The binder covers a patch of a PqqD family protein from an unclassified Anderseniella, where short strands run between exposed loops and one face of a helix. The patch mixes aromatic and aliphatic side chains with several acidic ones. The target sequence, which may be a single domain of the protein, is: MSQQNIKSDSILIRTSQLPAAELGPDDTVLLDAERGVYYGLEGPARQIWEKLGEETTLDDICNSLIKEYDVERAQCESDTRAFLGELIENGLVKVR

The binder is a 122-residue nanobody, numbered sequentially rather than by an antibody scheme, that starts as: QVQLAESGGGLVQAGGSLRLSCAASGRTFLIFFMGWFRQAPGKERDFVAGIFGSSGSTYYADSVKGRFTITRDNYKNTLYLQMDSLKPEDTAVYYCKGLVRTPSPILLDEVWGQGTLVTVSS

In silico complex, binder last:
């Protein structure tokens, strides 16, 4: 599923918990030890990742982000959709 | 696109101090995380201390807390490890590691320096 297929009400969730060396609440490095791949999540990206621990939508994610960050809704939606697309392409998130 | 070079290793007596440097070059604005790891003879590389590029948050292994201090000079693109109250068990090859941003918004590349030997005599 590409980022272009993510609707505002598409149901999104993590596919799994990574075996991880999470380094703290503000900055997260995830290690997939079986694949030898590192992922870096900070700021809004980390918050999106945390919300994806339960079923959520693009709309719900953006509602949460605009409460904390001074960002226009349209820009928030565009950036979040692109980020979710990358998570889906890497197999970290699925659309239900 | 990012290279790391360590320096500052050497022989020091127990109780002494040593300062390691890791100079980063290339596209250093891509650095997400920098840290120090060490490998004693016959052991795996263990985490020592690290710092995040954007937040500046620092993290330490329990074995070095209170004795080691990690800092970064953004003008020089250099990571430092100040090691005080050194013990023989701190003897190891010390490696600088970077995790570097890629065109992917989430993937990081791993970069290592060549290592610098620290020997602490009793």
């Amino acid at each position: 599923m590409s980022q272009q297929n993510i609707k505002s009400d598409s149901i999104l969730i993590r596919t799994s918990q990574l075996p991880a060396a999470e380094l703290g609440p503000d900055d997260t490095v995830l290690l997939d030890a079986e694949r030898g791949v590192y992922y870096g999540l900070e700021g809004p990206a980390r918050q999106i990742w945390e919300k994806l621990g339960e079923e959520t939508t693009l709309d719900d994610i953006c509602n949460s982000l605009i409460k904390e960050y001074d960002v226009e809704r349209a820009q928030c939606e565009s950036d979040t959709r692109a980020f979710l697309g990358e998570l889906i392409e890497n197999g970290l998130v699925k659309v239900r | 696109q990012v290279q790391l070079a360590e320096s500052g290793g050497g022989l020091v007596q127990a109780g002494g101090s040593l300062r390691l440097s890791c100079a980063a070059s290339g596209r250093t604005f891509l650095i997400f995380f920098m840290g120090w790891f060490r490998q004693a003879p016959g052991k795996e590389r263990d985490f020592v201390a690290g710092i995040f590029g954007s937040s500046g948050s620092t993290y330490y292994a329990d074995s070095v807390k209170g004795r080691f201090t990690i800092t970064r000079d953004n003008y020089k693109n250099t990571l430092y490890l100040q090691m005080d109250s050194l013990k023989p068990e701190d003897t190891a090859v010390y490696y600088c590691k970077g995790l570097v941003r890629t065109p992917s918004p989430i993937l990081l590349d791993e970069v290592w320096g060549q290592g610098t030997l620290v020997t602490v005599s009793s």

All structures and effects on binding described here come from computation, not experiment. Each step alters the current lead, initially this starting design, and is compared with it.

At the outset, the binder's CDR3 loop lies along the target strand running from Val37 to Glu42 and reaches the helix bearing Phe83 to Asn90. CDR1 and CDR2 cover the target's Leu23, Val29 and their neighbours.

The first step puts asparagine in place of Ser54 and proline in place of Leu108, and the target is predicted to be bound far more weakly. No reliable binding arrangement emerges. Ser54 hydrogen-bonds to the target's Glu42, while Leu108 rests against target residues Tyr38, Tyr39 and Gly40 and pairs backbone to backbone with Tyr38. Proline has no amide hydrogen for strand pairing, a plausible liability, although the two changes are not separated.

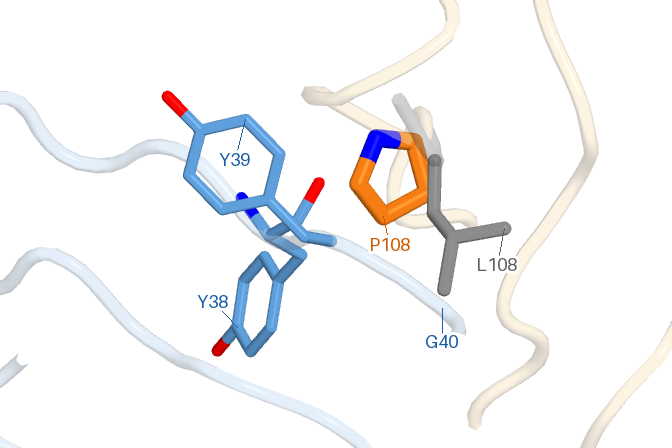
Proline in place of Leu108, overlaid on the earlier pose by the target's Tyr38 to Gly40, with the old side chain gray, the new one orange and target residues blue. Dashes in these pictures mark polar contacts in a single prediction; the discussion ignores those that don't recur across predictions.

Arginine in place of Leu108, on its own, probably lowers affinity sharply, according to the model. The complex is no longer placed with confidence. Arginine can still pair through its backbone, so the likely problem is a long, charged side chain where leucine lay snugly against the target strand.

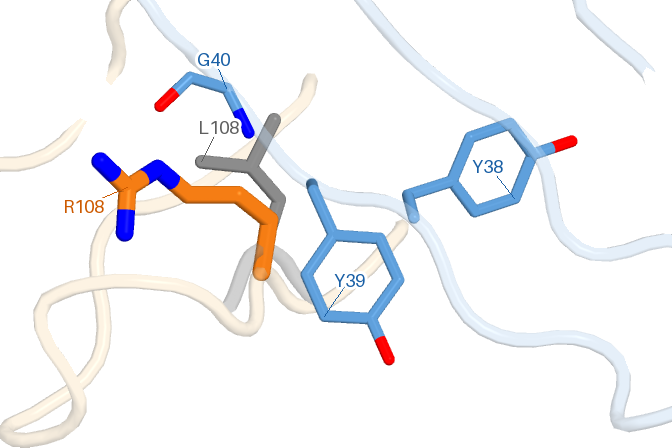
Arginine in place of Leu108, overlaid on the earlier pose by the target's Tyr38, Tyr39 and Gly40.

For isoleucine in place of Phe33 with glutamine in place of Arg101, the computed verdict is strongly destabilizing. Phe33 covers the target's Leu23, and Arg101 forms a salt bridge with the target's Glu42. The variant, whose docking is uncertain, gives up both a ring and a charge, and either loss could be responsible.

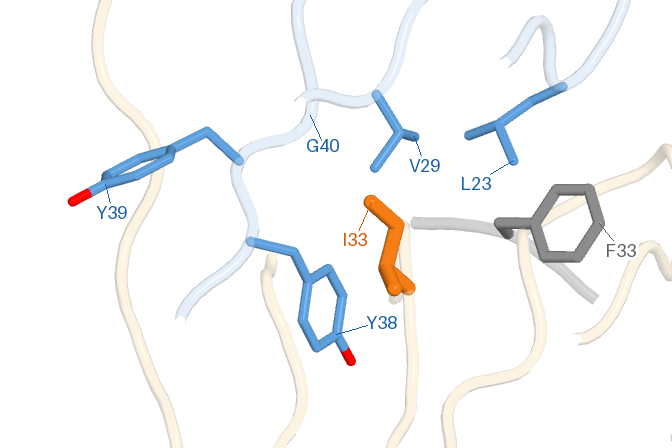
Isoleucine in place of Phe33, with the target's Leu23, Val29 and Tyr38 to Gly40.

With phenylalanine in place of Leu108, the modelled complex seems far more loosely bound. It has no dependable geometry, even though the side chain remains hydrophobic. The space over the target's Tyr38 to Gly40 appears to select for shape, and a rigid ring may not fit.

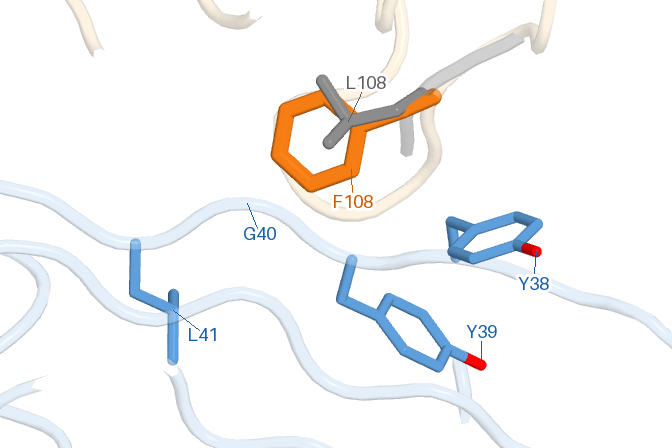
Phenylalanine in place of Leu108, overlaid on the earlier pose by the target's Tyr38 to Leu41.

Valine in place of Phe32 with tyrosine in place of Ile106 seems to hurt predicted binding badly, leaving the orientation unresolved. In the lead, Phe32 lies on the target's Val29, Gly40 and Glu42. Ile106 pairs with the backbone of the target's Gly40 and nestles among its Tyr39, Leu41, Phe83, Leu87 and Asn90. Valine may leave a gap, and tyrosine may overfill the groove between strand and helix.

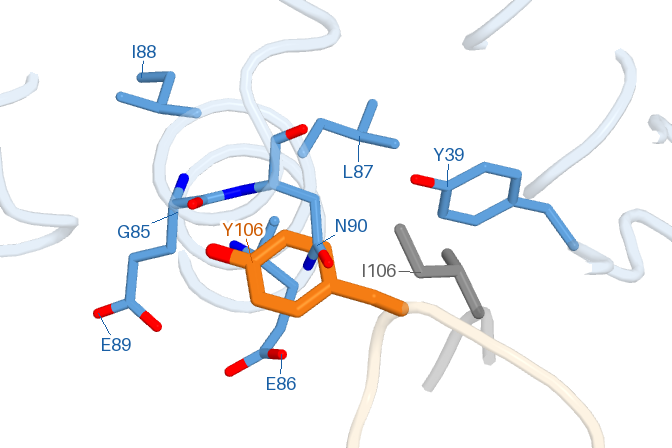
Tyrosine in place of Ile106, overlaid on the earlier pose by the target's Tyr39 and Gly85 to Asn90.

Leucine in place of Arg101 greatly weakens computed binding, and no trustworthy complex results. This lone change removes the partner of the target's Glu42 and offers that carboxylate only hydrocarbon, which suggests that the salt bridge is an important anchor.

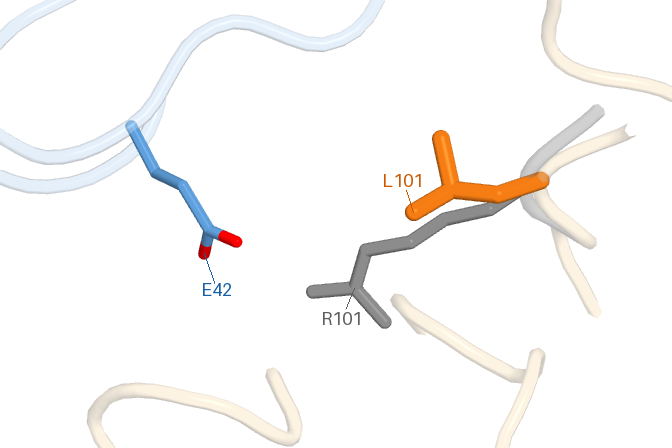
Leucine in place of Arg101, overlaid on the earlier pose by the target's Glu42.

Following a change to arginine in place of Tyr59, the target is expected to be bound better, and this variant becomes the current lead. Tyrosine leaned on the target's Leu23 and hydrogen-bonded to its backbone, whereas arginine only grazes the target's Ala21. These contacts do not explain the gain, though a positive charge may suit this acidic loop.

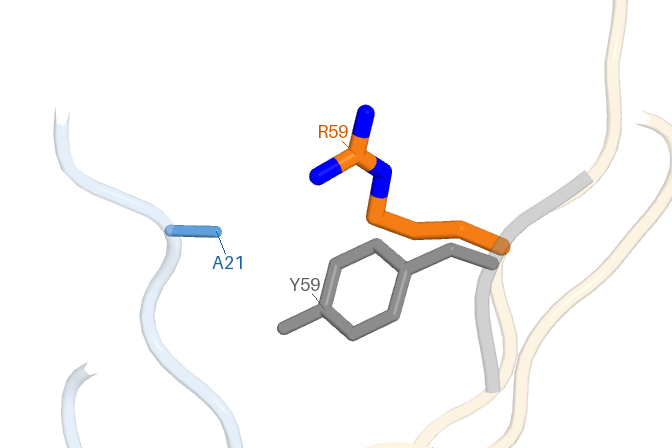
Arginine in place of Tyr59, with the old binder overlaid on the new pose by the target's Ala21.

Tyrosine in place of Phe32 with lysine in place of Leu99 probably reduces modelled affinity a great deal. The prediction settles on no clear interface. Leu99 sits against the target's Val29 and Tyr38, a largely nonpolar spot where a charge would be costly to bury. The hydroxyl added at binder position 32, beside the target's Leu23 and Val29, may also contribute.

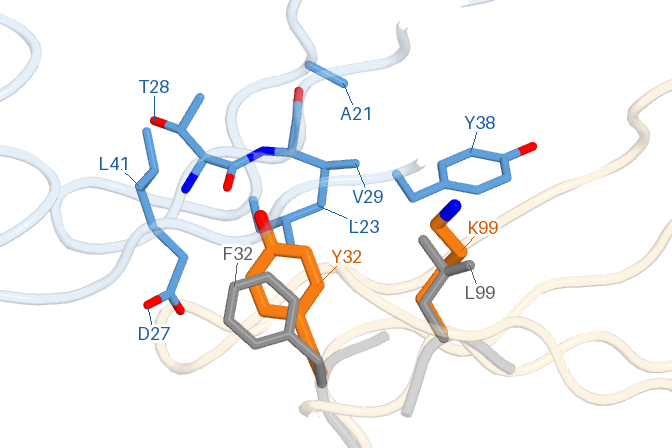
Tyrosine in place of Phe32 and lysine in place of Leu99, overlaid on the earlier pose near the target's Leu23, Val29 and Tyr38.

Lysine in place of Leu99, now with asparagine in place of Leu108, is computed to be highly destabilizing. Both leucines shield the target's Tyr38. Making them polar together presumably strips much of the hydrophobic cover from the strand, and the binder finds no well-defined position.

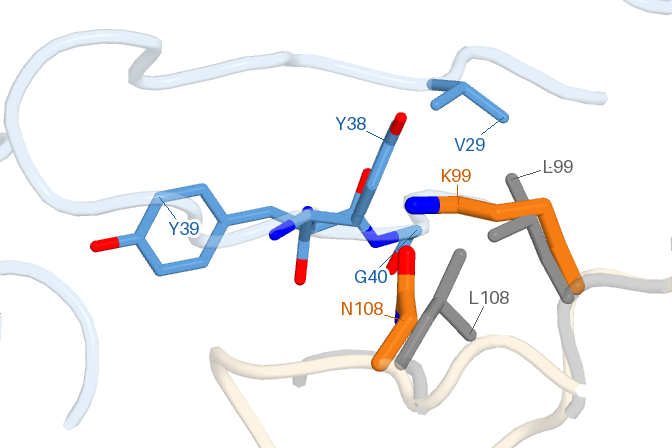
Lysine in place of Leu99 and asparagine in place of Leu108, overlaid on the earlier pose by the target's Val29 and Tyr38 to Gly40.

With lysine in place of Arg101 and glycine in place of Leu107, the predicted complex seems more loosely bound. Lysine keeps the charge but only brushes the target's Glu42. Glycine gives up leucine's contact with the target's Tyr39 and just skims Tyr38. The binder's Ile106 also loses the target's Leu87 and Asn90, suggesting that CDR3 loosens. New contacts from the binder's Phe52 and Ser54 to the target's Gly24 and Glu42 do not compensate.

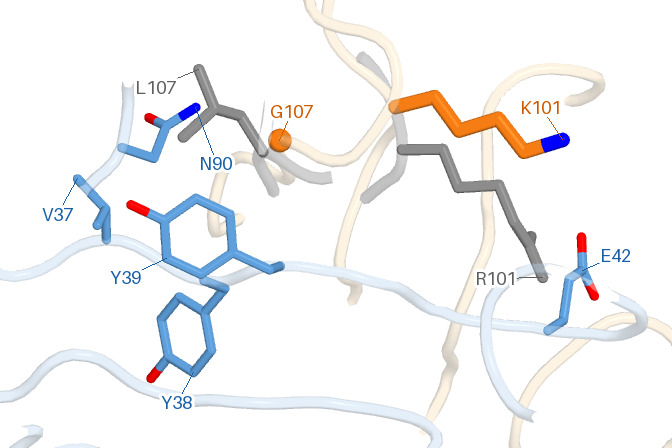
Lysine in place of Arg101 and glycine in place of Leu107, with the target's Val37 to Tyr39, Glu42 and Asn90.

Isoleucine in place of Phe52 with tryptophan in place of Leu108 seems very harmful to modelled binding, and the docking becomes unreliable. Phe52 contacts the target's Leu23, which a smaller residue may cover less well. Tryptophan is bulkier than the phenylalanine already tried alone at binder position 108, so crowding at the strand is a likely contributor.

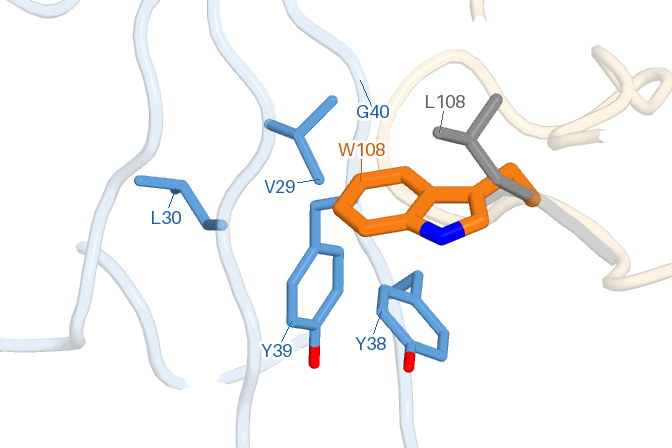
Tryptophan in place of Leu108, overlaid on the earlier pose by the target's Val29, Leu30 and Tyr38 to Gly40.

Serine in place of Arg59 with isoleucine in place of Leu108 weakens predicted binding severely. No convincing complex forms. Isoleucine matches leucine in size but branches nearer the backbone, which could disturb the fit at the target's Tyr38. Serine, however, also removes the charge near the target's Ala21, so the cause remains open.

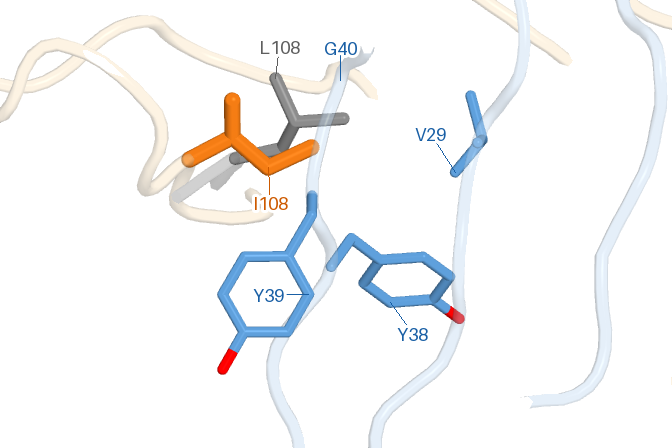
Isoleucine in place of Leu108, with the target's Val29 and Tyr38 to Gly40.

After tyrosine is put in place of Phe32 and leucine in place of Ile106, the target is predicted to be bound less well. Tyr32 gains hydrogen bonds to the backbone of the target's Thr28 and Leu41 but loses its Leu23. Leu106 keeps the pairing with the target's Gly40 and the helix contacts, yet no longer reaches Leu41 with its side chain. The added hydrogen bonds apparently do not repay the lost nonpolar contact.

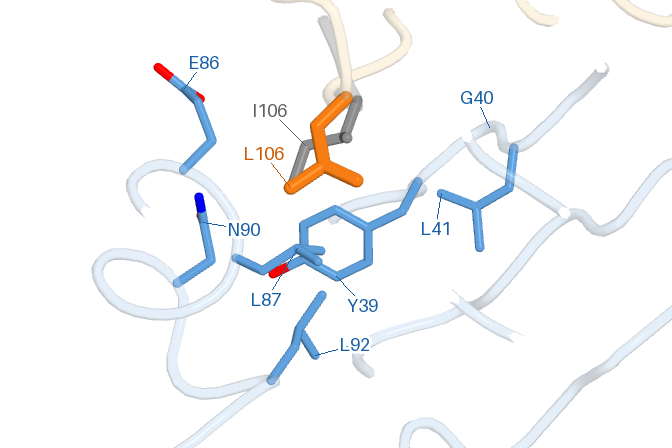
Leucine in place of Ile106, with the target's Tyr39 to Leu41, Glu86, Leu87, Asn90 and Leu92.

In the model, aspartate in place of Ile106 with glutamate in place of Leu108 probably cuts affinity drastically, and the binder's placement is indeterminate. Two carboxylates replace the hydrophobic side chains that accompany the strand pairing. They would be hard to bury and could be repelled by the target's Glu42 and Glu86.

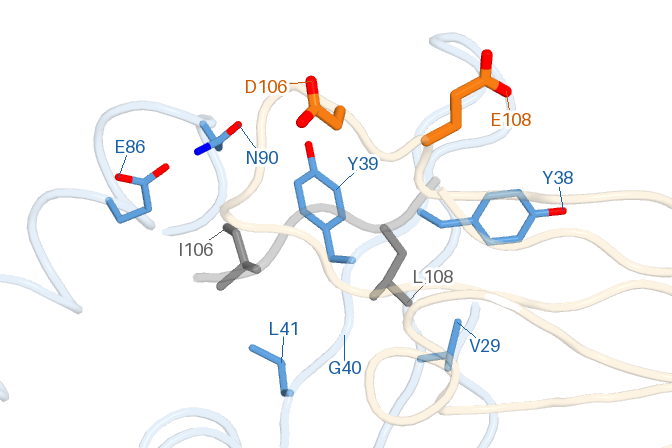
Aspartate in place of Ile106 and glutamate in place of Leu108, overlaid on the earlier pose near the target's Tyr38 to Leu41 and Glu86.

For methionine in place of Pro105 with isoleucine in place of Leu107, the computed verdict is stabilizing, and both changes enter the current lead. Proline touched only the target's Glu86. Methionine extends along the helix to Ala82 and Phe83, and its backbone hydrogen-bonds to Glu86. Ile107 keeps the target's Tyr39 and adds Val37. Broader nonpolar contact plausibly accounts for the gain, which cannot be assigned to either change alone.

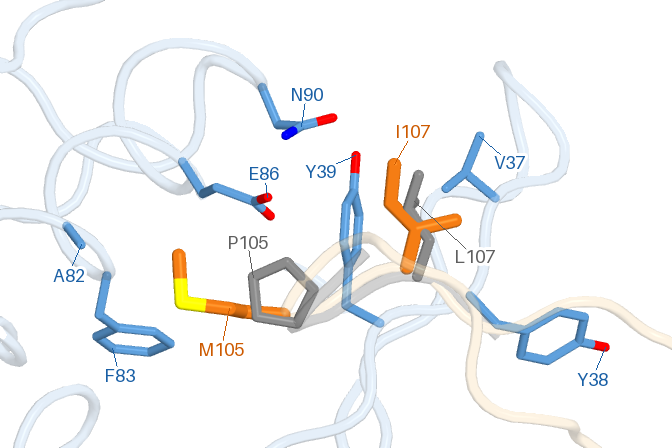
Methionine in place of Pro105 and isoleucine in place of Leu107, with the target's Val37 to Tyr39, Ala82, Phe83 and Glu86.

With lysine in place of Arg59 and arginine in place of Ser104, the modelled complex seems much more loosely bound. In the current lead, Arg59 hydrogen-bonds to the backbone of the target's Glu22, whereas lysine only glances off Leu23. Arg104 trades serine's hydrogen bond to the target's Glu86 for simple contact and a salt bridge to Glu89. The binder's Ser54 also gains a bond to the target's Glu42. The two lost bonds may matter, but the contacts do not fully explain so large a drop.

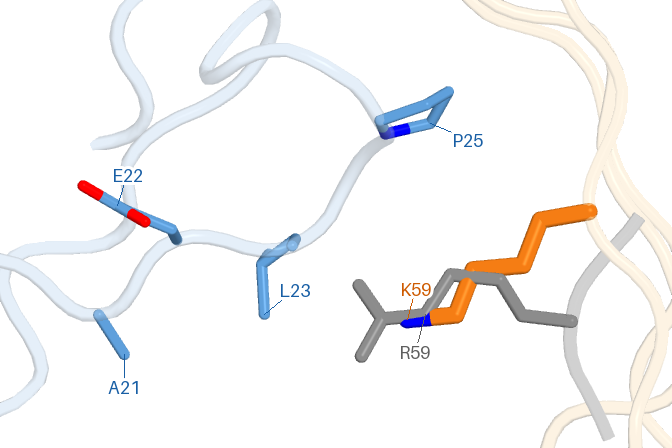
Lysine in place of Arg59, with the target's Ala21 to Leu23 and Pro25.

Tyrosine in place of Ser104 with phenylalanine in place of Leu108 seems to damage predicted binding heavily, with no secure docking. Serine's bond to the target's Glu86 is put at risk, but Phe108 had a similar effect alone, so the result says little about tyrosine.

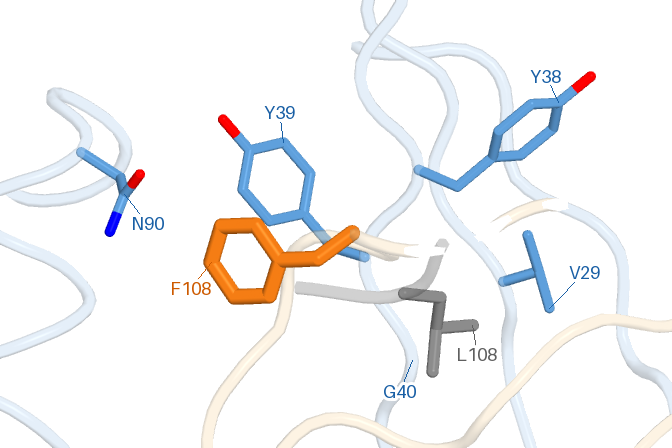
Phenylalanine in place of Leu108, overlaid on the earlier pose by the target's Val29, Tyr38 to Gly40 and Asn90.

Leucine in place of Gly53 with arginine in place of Lys97 strengthens computed binding, and both are carried forward. Arg97 retains lysine's hydrogen bond to the target's Tyr38 and adds a salt bridge to Glu22. Binder position 53 has no persistent target contact before or after. Elsewhere, the binder's Phe47 meets the target's Leu23, its Phe32 and Phe52 meet Thr28, and Phe32 leaves Val29. The salt bridge is an attractive explanation, but Leu53 could act indirectly by reshaping CDR2.

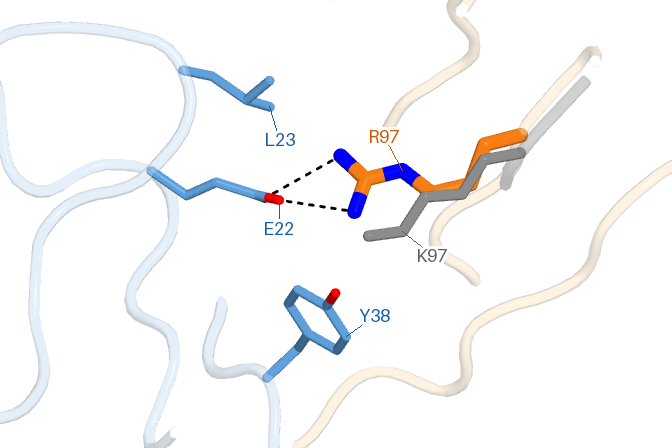
Arginine in place of Lys97, with the target's Glu22, Leu23 and Tyr38.

This variant is the best design overall, with a confidently modelled interface and far better predicted binding than the start. It carries Leu53, Arg59, Arg97, Met105 and Ile107: QVQLAESGGGLVQAGGSLRLSCAASGRTFLIFFMGWFRQAPGKERDFVAGIFLSSGSTRYADSVKGRFTITRDNYKNTLYLQMDSLKPEDTAVYYCRGLVRTPSMIILDEVWGQGTLVTVSS

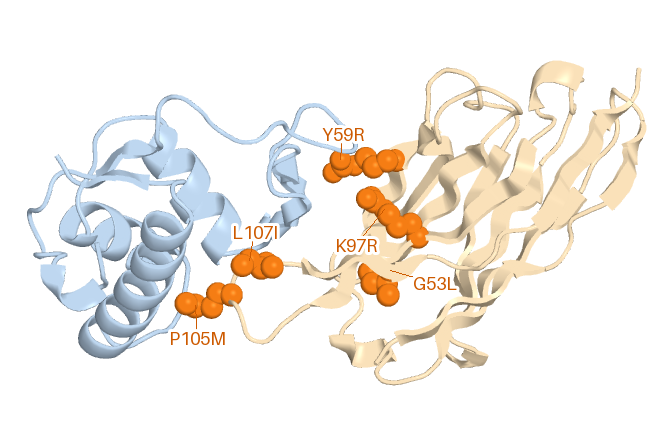
The final complex, with the target pale blue, the binder pale orange and side chains that differ from the start as orange spheres.

The predictions favor a binder whose CDR3 pairs with the backbone of the target's Tyr38 and Gly40, through leucine at 108 and isoleucine at 106. Nonpolar binder residues extend this core: Leu99 over the target's Val29 and Tyr38, Met105 on the helix, and Ile107 over Val37 and Tyr39. The binder's phenylalanines 32, 33, 47 and 52 cover the region around the target's Leu23 and Thr28.

At the rim, the predictions favor binder arginines at 59, 97 and 101, which in the final model form salt bridges with the target's Asp26, Glu22 and Glu42, respectively. The binder's Ser104 and Glu110 add hydrogen bonds to the target's Glu86 and Tyr38.

The clearest things to avoid, each shown by a single change, are a ring or a long charged side chain at binder position 108 and a nonpolar residue at 101. Paired changes argue more tentatively against polar or charged residues at 99 and 106, smaller replacements for the phenylalanines, glycine at 107, and lysine for arginine at 59 or 101.